Side-chain recognition between a minibinder and a streptococcal relaxase

The target is a truncated MobA family endonuclease relaxase from Streptococcus, and the sequence used here may represent one domain of it.

Target sequence: MIELSNTNKQYQEIKDELVLEIAEIDMKLEETQEKIATLNKMVEVLINLKSEDHETRKLAKYDFAQMNMTESITLDRLNTDILKLQQELGNEINEYEEIARRQDSFVKIINTNKFTVLKFHENALLE

The site runs along the target's helices and mixes hydrocarbon side chains with polar and charged ones. The binder has 65 residues and forms two helices joined by an aspartate-rich loop.

Starting binder: DIRSALRDVRDVLEKALKGFRKAVRSRFDDDDDDDDDAKDKPKYYGKLIKVAFELFFDLVEAFLS

Predicted structure:
């Protein structure tokens, strides 16, 4: 039983070290979220260039000129940026899920060992 | 209308990513997490993000084509 307690301490330390990896993933998610926000601004301008409202198109033409791009160049770059961000975000989600799954596995082992220790102590008390 | 659908999917993506990050932060931030039981569902938000982003890409491509 003492060996299970020492093993649980080691598993708890590894579980806690995975916390740092999860925090690093959140930093990556924040960066990707900011890139998506920038992408969304560009998409909004492109939507407004095709608006039925004249004043909306006029403002969109001004905003588009501030981006210093042509529509054909913007379309190619937009498609590339969308695919890149989709891949980045998917990778970050998958990375989190893998690390979270490993962390949960250590929690299950720790809890199973705690139950075994408690059962052992319960039986010793019944003598 | 495609324009409205693009804005709706954009809003879904933004909300789902916010929810996913909240769930991620709950694993390393023991700060006060005011009544956020939904934080325990990162798998739901992750799936929603993937589906919403795929739809967003398709809608942008269709709109600009």
């Amino acid at each position: 039983m003492i060996e299970l307690s020492n093993t649980n301490k080691q598993y708890q330390e590894i579980k806690d070290e995975l916390v740092l990896e999860i925090a690093e993933i959140d930093m990556k998610l924040e960066e990707t979220q900011e890139k998506i926000a920038t992408l969304n601004k560009m998409v909004e301008v492109l939507i407004n260039l095709k608006s039925e409202d004249h004043e909306t198109r006029k403002l969109a033409k001004y905003d588009f000129a501030q981006m210093n791009m042509t529509e054909s160049i913007t379309l190619d770059r937009l498609n590339t940026d969308i695919l890149k961000l989709q891949q980045e975000l998917g990778n970050e989600i998958n990375e989190y899920e893998e690390i979270a799954r490993r962390q949960d596995s250590f929690v299950k082992i720790i809890n199973t060992n705690k139950f075994t220790v408690l059962k052992f102590h319960e039986n010793a008390l019944l003598e | 209308d495609i324009r409205s659908a693009l804005r709706d999917v954009r809003d879904v993506l933004e909300k789902a990513l916010k929810g996913f990050r909240k769930a991620v932060r709950s694993r390393f931030d023991d700060d006060d997490d005011d009544d956020d039981d939904a934080k325990d569902k990162p798998k739901y938000y992750g799936k929603l993000i993937k589906v919403a982003f795929e739809l967003f890409f398709d809608l942008v491509e269709a709109f600009l084509s």

All structures and binding outcomes here come from computation, and none has been measured. Each mutant is built on the running best and compared with it, beginning with the starting binder. Swaps always refer to the binder, and target residues are identified as such.

1. With D37→E and F57→K, both in helix 2, computed binding goes up. F57 lies against target I82 and L83, and the lysine still reaches I82, probably using its hydrocarbon stem while its charge stays in water. Position 37 has no steady contact in either form. In helix 1, R25 gains a salt bridge to target D26. Neither swap can be credited alone, and both carry forward in the new running best.

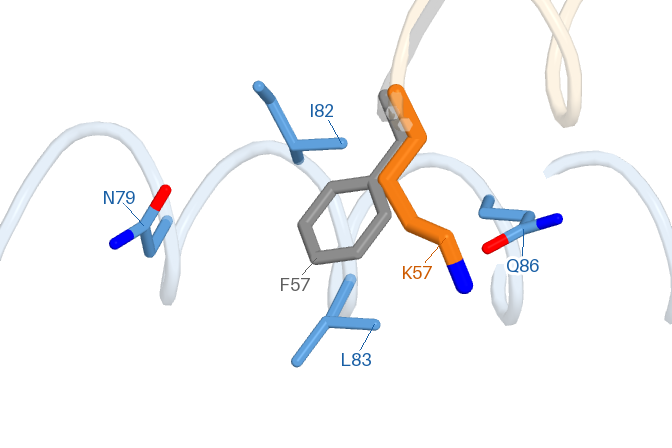
F57→K beside target N79, I82, L83 and Q86, with the old side chain gray, the new one orange and target residues blue. Here and below, any dashes link polar atoms that lie close in one sampled model; some don't hold up in repeat predictions, and the text doesn't count them.

2. The swaps F28→R in helix 1, D33→L in the loop and F56→Y in helix 2 send computed binding up. F28 touches target L18, I22, A100 and Q103, whereas arginine rests on target A23 and pairs with the acidic D26. Residue 56 moves from target I82 to V43 and N40, hydrogen-bonding to the latter. Residue 33 loses touch with target V107. The added polar pairings plausibly help, though their shares are unknown. All three swaps join the running best.

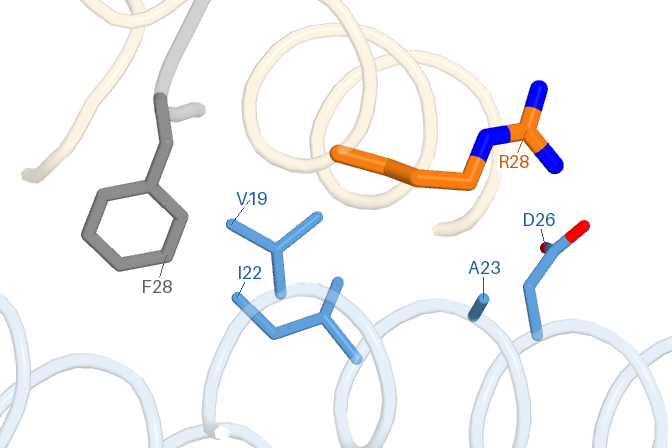
F28→R near target V19, I22, A23 and D26, with the old binder laid onto the new pose.

3. Computed binding goes down sharply with R10→Q and L17→K in helix 1 and L64→W in helix 2. In the running best, R10 forms a salt bridge with target E44, L17 meets target Q33 and L89, and L64 lies against target L46 and L75. The mutant cannot be placed reliably, so its contacts are unknown. A lost charge pair, a charge beside hydrocarbon and an oversized ring are all possible causes.

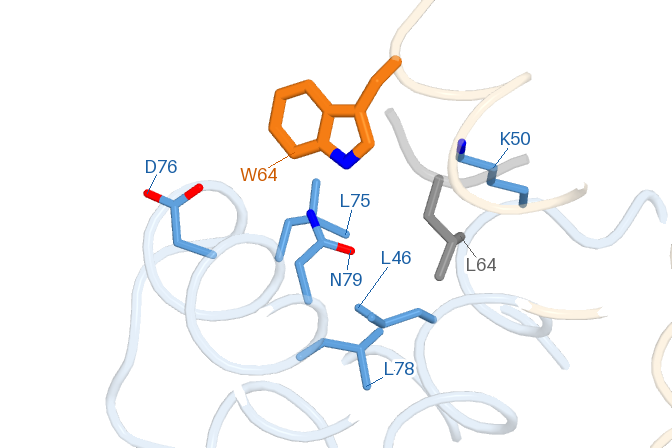
L64→W near target L46, K50, L75 and L78, with the mutant laid onto the earlier design's pose.

4. When V24→L and R27→D in helix 1 accompany L64→T in helix 2, computed binding goes down steeply. V24 ordinarily touches target D26 and Y96, while R27 hydrogen-bonds to target Y96 and Q103 and pairs with D104. The binder shifts, and none of the new side chains holds a steady contact. Aspartate is short and carries the wrong charge for target D104, which may contribute.

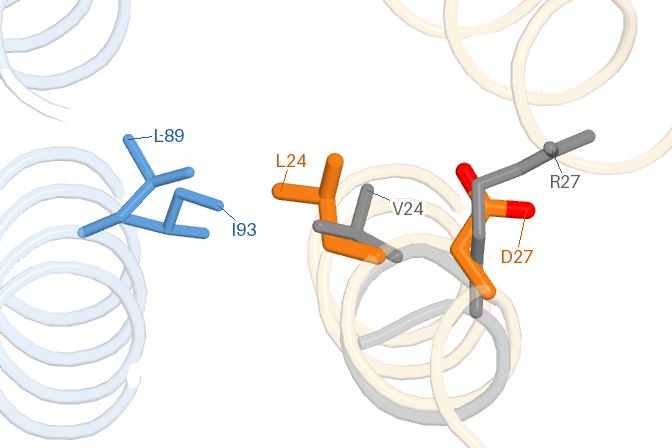
R27→D and V24→L with target L89 and I93, the old binder laid onto the new pose.

5. F20→Y and R27→D in helix 1, with K50→R in helix 2, take computed binding down. F20 sits among target L29, I93 and Y96, and tyrosine loses the Y96 contact. D27 hydrogen-bonds to target Y96 but gives up Q103 and D104. Arginine at 50 keeps the lysine's hydrogen bond to target N94 without its contact with I93. Even similar side chains seem to fit these places differently.

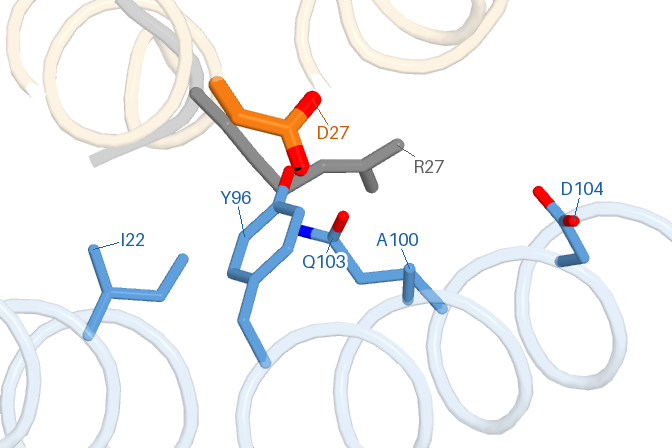
R27→D near target I22, Y96, A100, Q103 and D104.

6. For the mutant with R28→F in helix 1 and K50→N and K57→L in helix 2, computed binding goes down. The restored phenylalanine touches target I22 but cannot pair with D26. Asparagine, shorter than lysine, leaves target I93 and N94 and only grazes Q86. Leucine at 57 keeps target I82 and L83 and adds N79, which apparently does not repay the losses. The running best is unchanged.

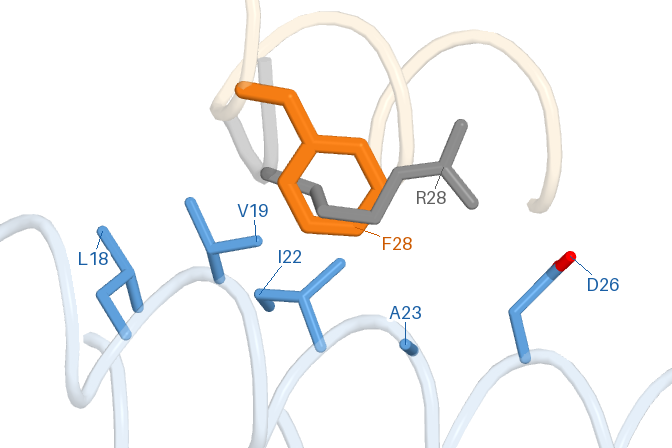
R28→F near target L18, V19, I22, A23 and D26.

7. Three helix 1 swaps, R10→Q, F20→M and R21→N, bring computed binding down. Glutamine at 10 stays by target N40 but loses the salt bridge to E44. Asparagine at 21 retains a hydrogen bond to target Q33 while surrendering the pairing with D26 and E30. Methionine keeps only target I93 of the ring's partners. Neutral amides may be poor substitutes for arginine opposite these acids.

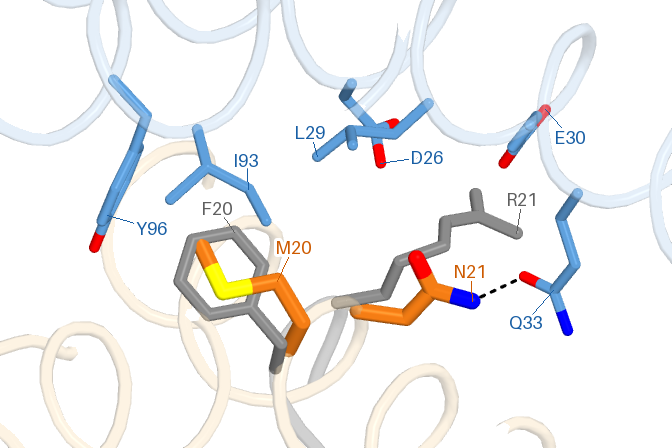
R21→N and F20→M near target D26, L29, E30, Q33, I93 and Y96.

8. With A38→D and G46→L in helix 2, computed binding goes down. A38 just brushes target Y96, and aspartate finds no steady partner. Leucine turns the glycine's faint contact with target I93 into packing against I93 and E97. However, binder P42 leaves target Y96 and binder I49 leaves target I93, suggesting that the extra bulk displaces its neighbours.

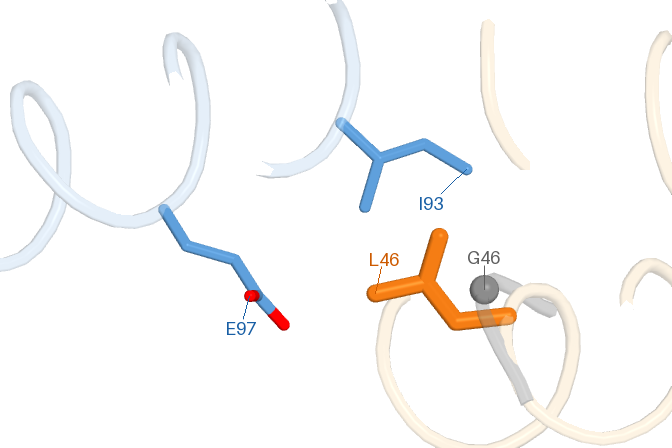
G46→L beside target I93 and E97.

9. Computed binding goes down with L6→E and V24→T in helix 1 and V60→L in helix 2. Glutamate keeps the leucine's contact with target I47 but puts a charge beside hydrocarbon. Threonine preserves target D26 and Y96 and adds L29, though it is more polar than valine. At 60, leucine holds target V43 and L78 but loses I82. Binder R3 and F63 also lose their hydrogen bonds with target K50, hinting at a poorer fit at that end.

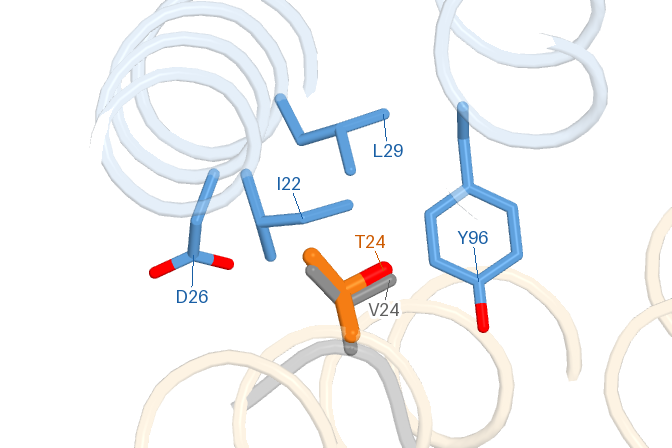
V24→T among target I22, D26, L29 and Y96.

10. On making V24→A in helix 1 and K57→A in helix 2, computed binding goes down by a wide margin. A24 reaches target Y96 but no longer D26. A57 scarcely meets target I82, where lysine covers both I82 and L83. Binder E54 also loses its hydrogen bond to target Q86. Trimming both side chains to methyl groups probably leaves the interface underfilled.

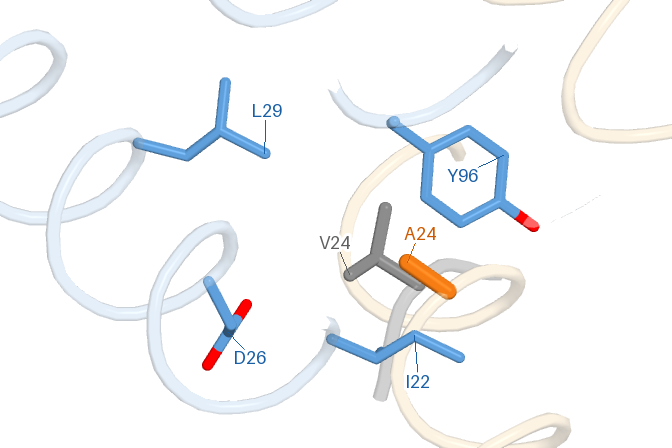
V24→A among target I22, D26, L29 and Y96.

11. V24→K in helix 1 and A38→F in helix 2 drive computed binding far down. Lysine keeps the valine's partners, adds target I22, I25 and L29, and forms a salt bridge with target D26. Phenylalanine makes no steady contact. These contacts do not readily explain the drop, although confining a long, charged side chain among hydrophobic residues may be costly.

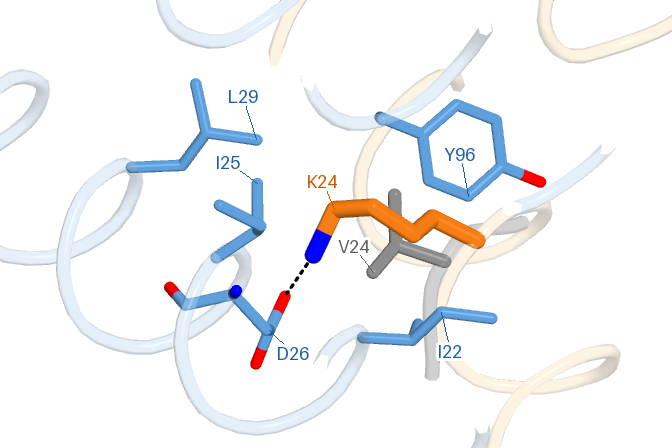
V24→K among target I22, I25, D26, L29 and Y96.

12. With L6→Y and F20→M in helix 1, computed binding goes down. Tyrosine keeps target I47 and adds V43, while binder Y56 loses its packing against target V43 and N40, so the two rings may compete. Methionine retains target I93 and Y96 but misses L29. A flexible chain seems to fill this space less well than the phenyl ring.

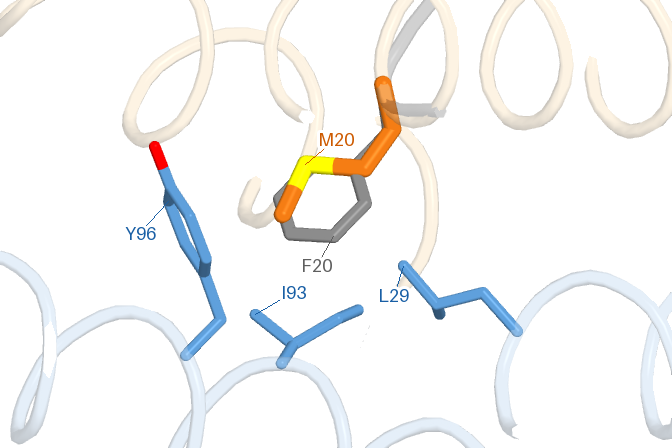
F20→M among target L29, I93 and Y96.

13. Computed binding goes down heavily for F20→L and R28→I in helix 1 combined with Y56→H in helix 2. Leucine holds target L29 and I93 but loses Y96. Isoleucine spreads over target V19, I22 and A23 at the price of the salt bridge to D26. Histidine only skims target N40, V43 and I82, without the tyrosine's hydrogen bond. Losses at three separate places may add together.

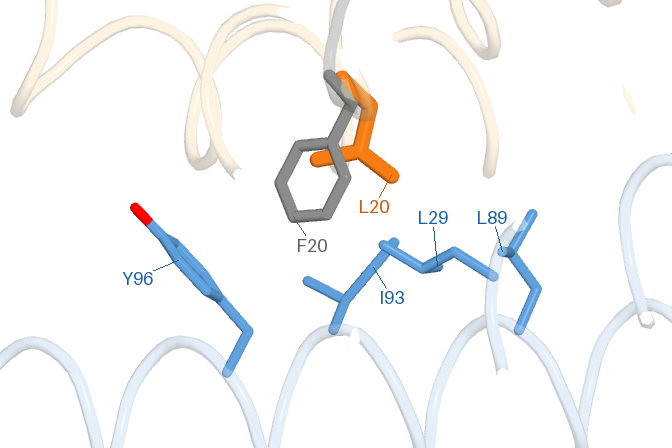
F20→L near target L29, L89, I93 and Y96.

14. The combination of K18→L in helix 1 with A38→W and Y56→K in helix 2 moves computed binding down. Residue 18 remains marginal to target Q33, and tryptophan has no steady partner. K56 keeps the hydrogen bond to target N40 and meets L39, but no longer covers V43. Binder K50 also leaves target I93 and N94. Tyrosine may suit position 56 because it offers both a ring and a polar tip.

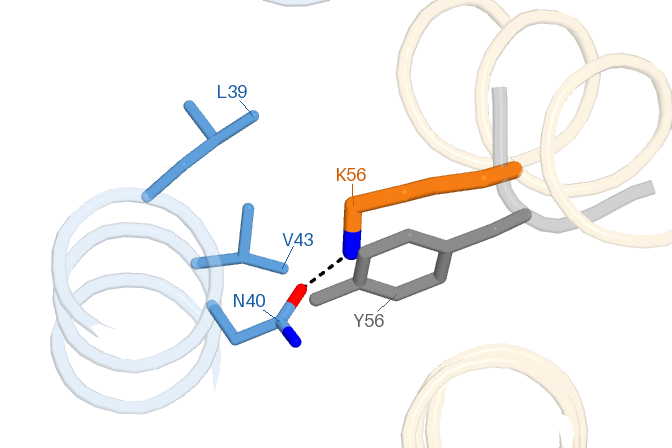
Y56→K near target L39, N40 and V43.

15. After E14→N in helix 1 and P42→F and K57→Y in helix 2, computed binding goes down. Asparagine preserves the hydrogen bond to target N40. Phenylalanine, though larger than proline, makes only glancing contact with target Y96. Tyrosine at 57 adds target N79 to I82 and L83, but binder E54 loses its bond to target Q86. Larger rings appear to bring no better fit here.

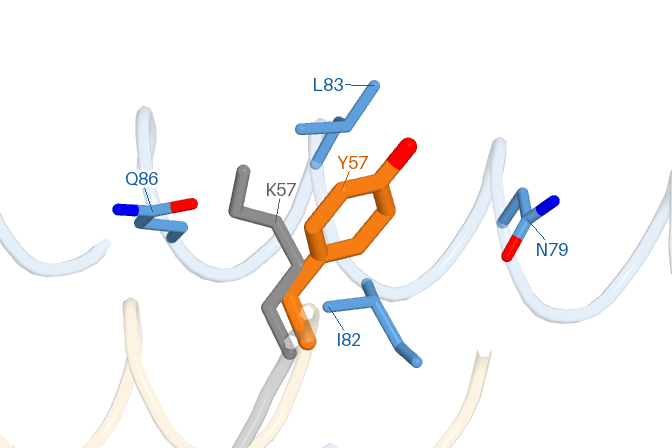
K57→Y beside target N79, I82, L83 and Q86.

16. With R21→V and R28→A in helix 1 and K39→M in helix 2, computed binding goes down drastically, and no dependable bound arrangement emerges. In the running best, both arginines pair with target D26, and R21 also engages target E30 and Q33. K39 lies near the like charge of target K108. Any relief of that repulsion is presumably outweighed by removing the arginines from the acidic patch.

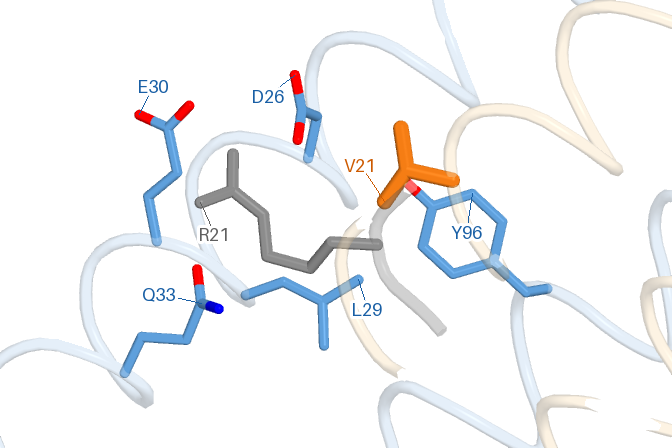
R21→V near target D26, L29, E30, Q33 and Y96.

17. L6→Y and V24→Q, both in helix 1, push computed binding down. Tyrosine again adds target V43 to I47. Glutamine keeps target D26 and Y96 and hydrogen-bonds to the backbone of target I22. Meanwhile binder R25 loses its packing against target D26, and binder R27 loses its I22 contact and Q103 hydrogen bond. The longer side chain at 24 may unsettle these arginines.

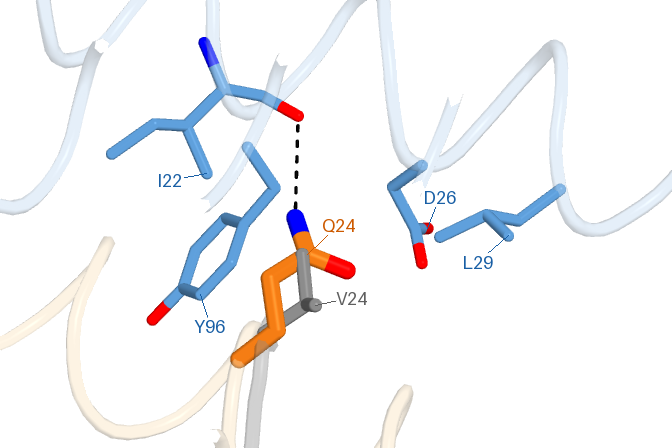
V24→Q among target I22, D26, L29 and Y96.

18. Computed binding goes down with R7→V and R25→K in helix 1 and I49→L in helix 2. R7 pairs with target E44, touches I47 and hydrogen-bonds to N48, and valine keeps none of this. Lysine at 25 still touches target D26 but without the salt bridge. Leucine matches isoleucine in contacting target L89 and I93, so the arginine swaps are the likelier causes.

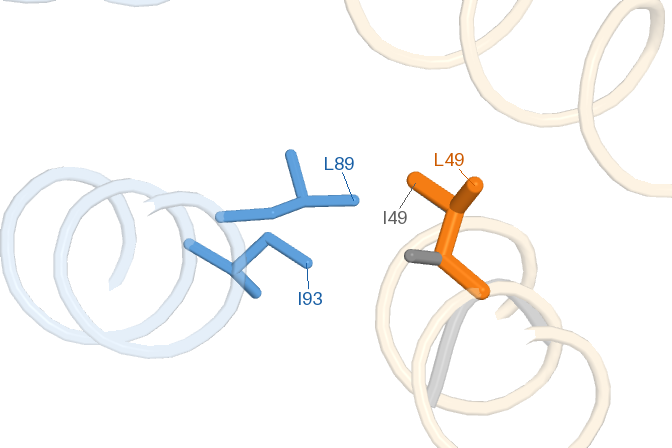
I49→L beside target L89 and I93.

The best design overall is mutant 2, carrying F28→R, D33→L, D37→E, F56→Y and F57→K. Its computed binding is far above that of the starting binder, and its interface is predicted with confidence.

Final binder: DIRSALRDVRDVLEKALKGFRKAVRSRRDDDDLDDDEAKDKPKYYGKLIKVAFELYKDLVEAFLS

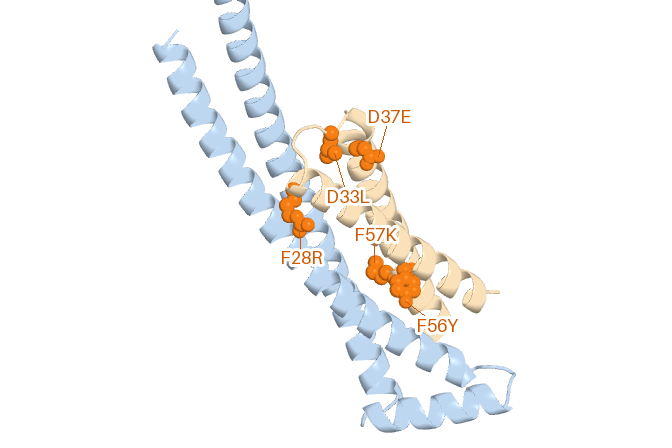
The final complex, with the target pale blue, the binder pale orange and the side chains that differ from the start as orange spheres.

Every mutant combines swaps, so preferences at single positions remain inferences. The predictions favor arginines along helix 1 facing the target's acids: binder R3 at target E52, R7 and R10 at E44, R21 at D26 and E30, R25 and R28 at D26, and R27 at D104.

They also favor closely fitted hydrophobic side chains. Binder F20 keeps its phenyl ring among target L29, I93 and Y96, with a compact valine at 24 and leucines at 6 and 17. On helix 2, binder P42, I49, F53, V60, F63 and L64 cover target residues from Y96 and L89 to I47 and L75. Mixed surfaces suit side chains with both hydrocarbon and a polar tip: binder Y56 at target N40 and V43, K50 at target I93 and N94, and K57 at target I82 and L83.

The predictions argue against neutralizing or reversing the arginines' charges, replacing F20 or V24, and adding bulk at binder positions 6, 38, 42 and 46. Extra contact at one position offers little predicted benefit when neighbouring residues lose theirs.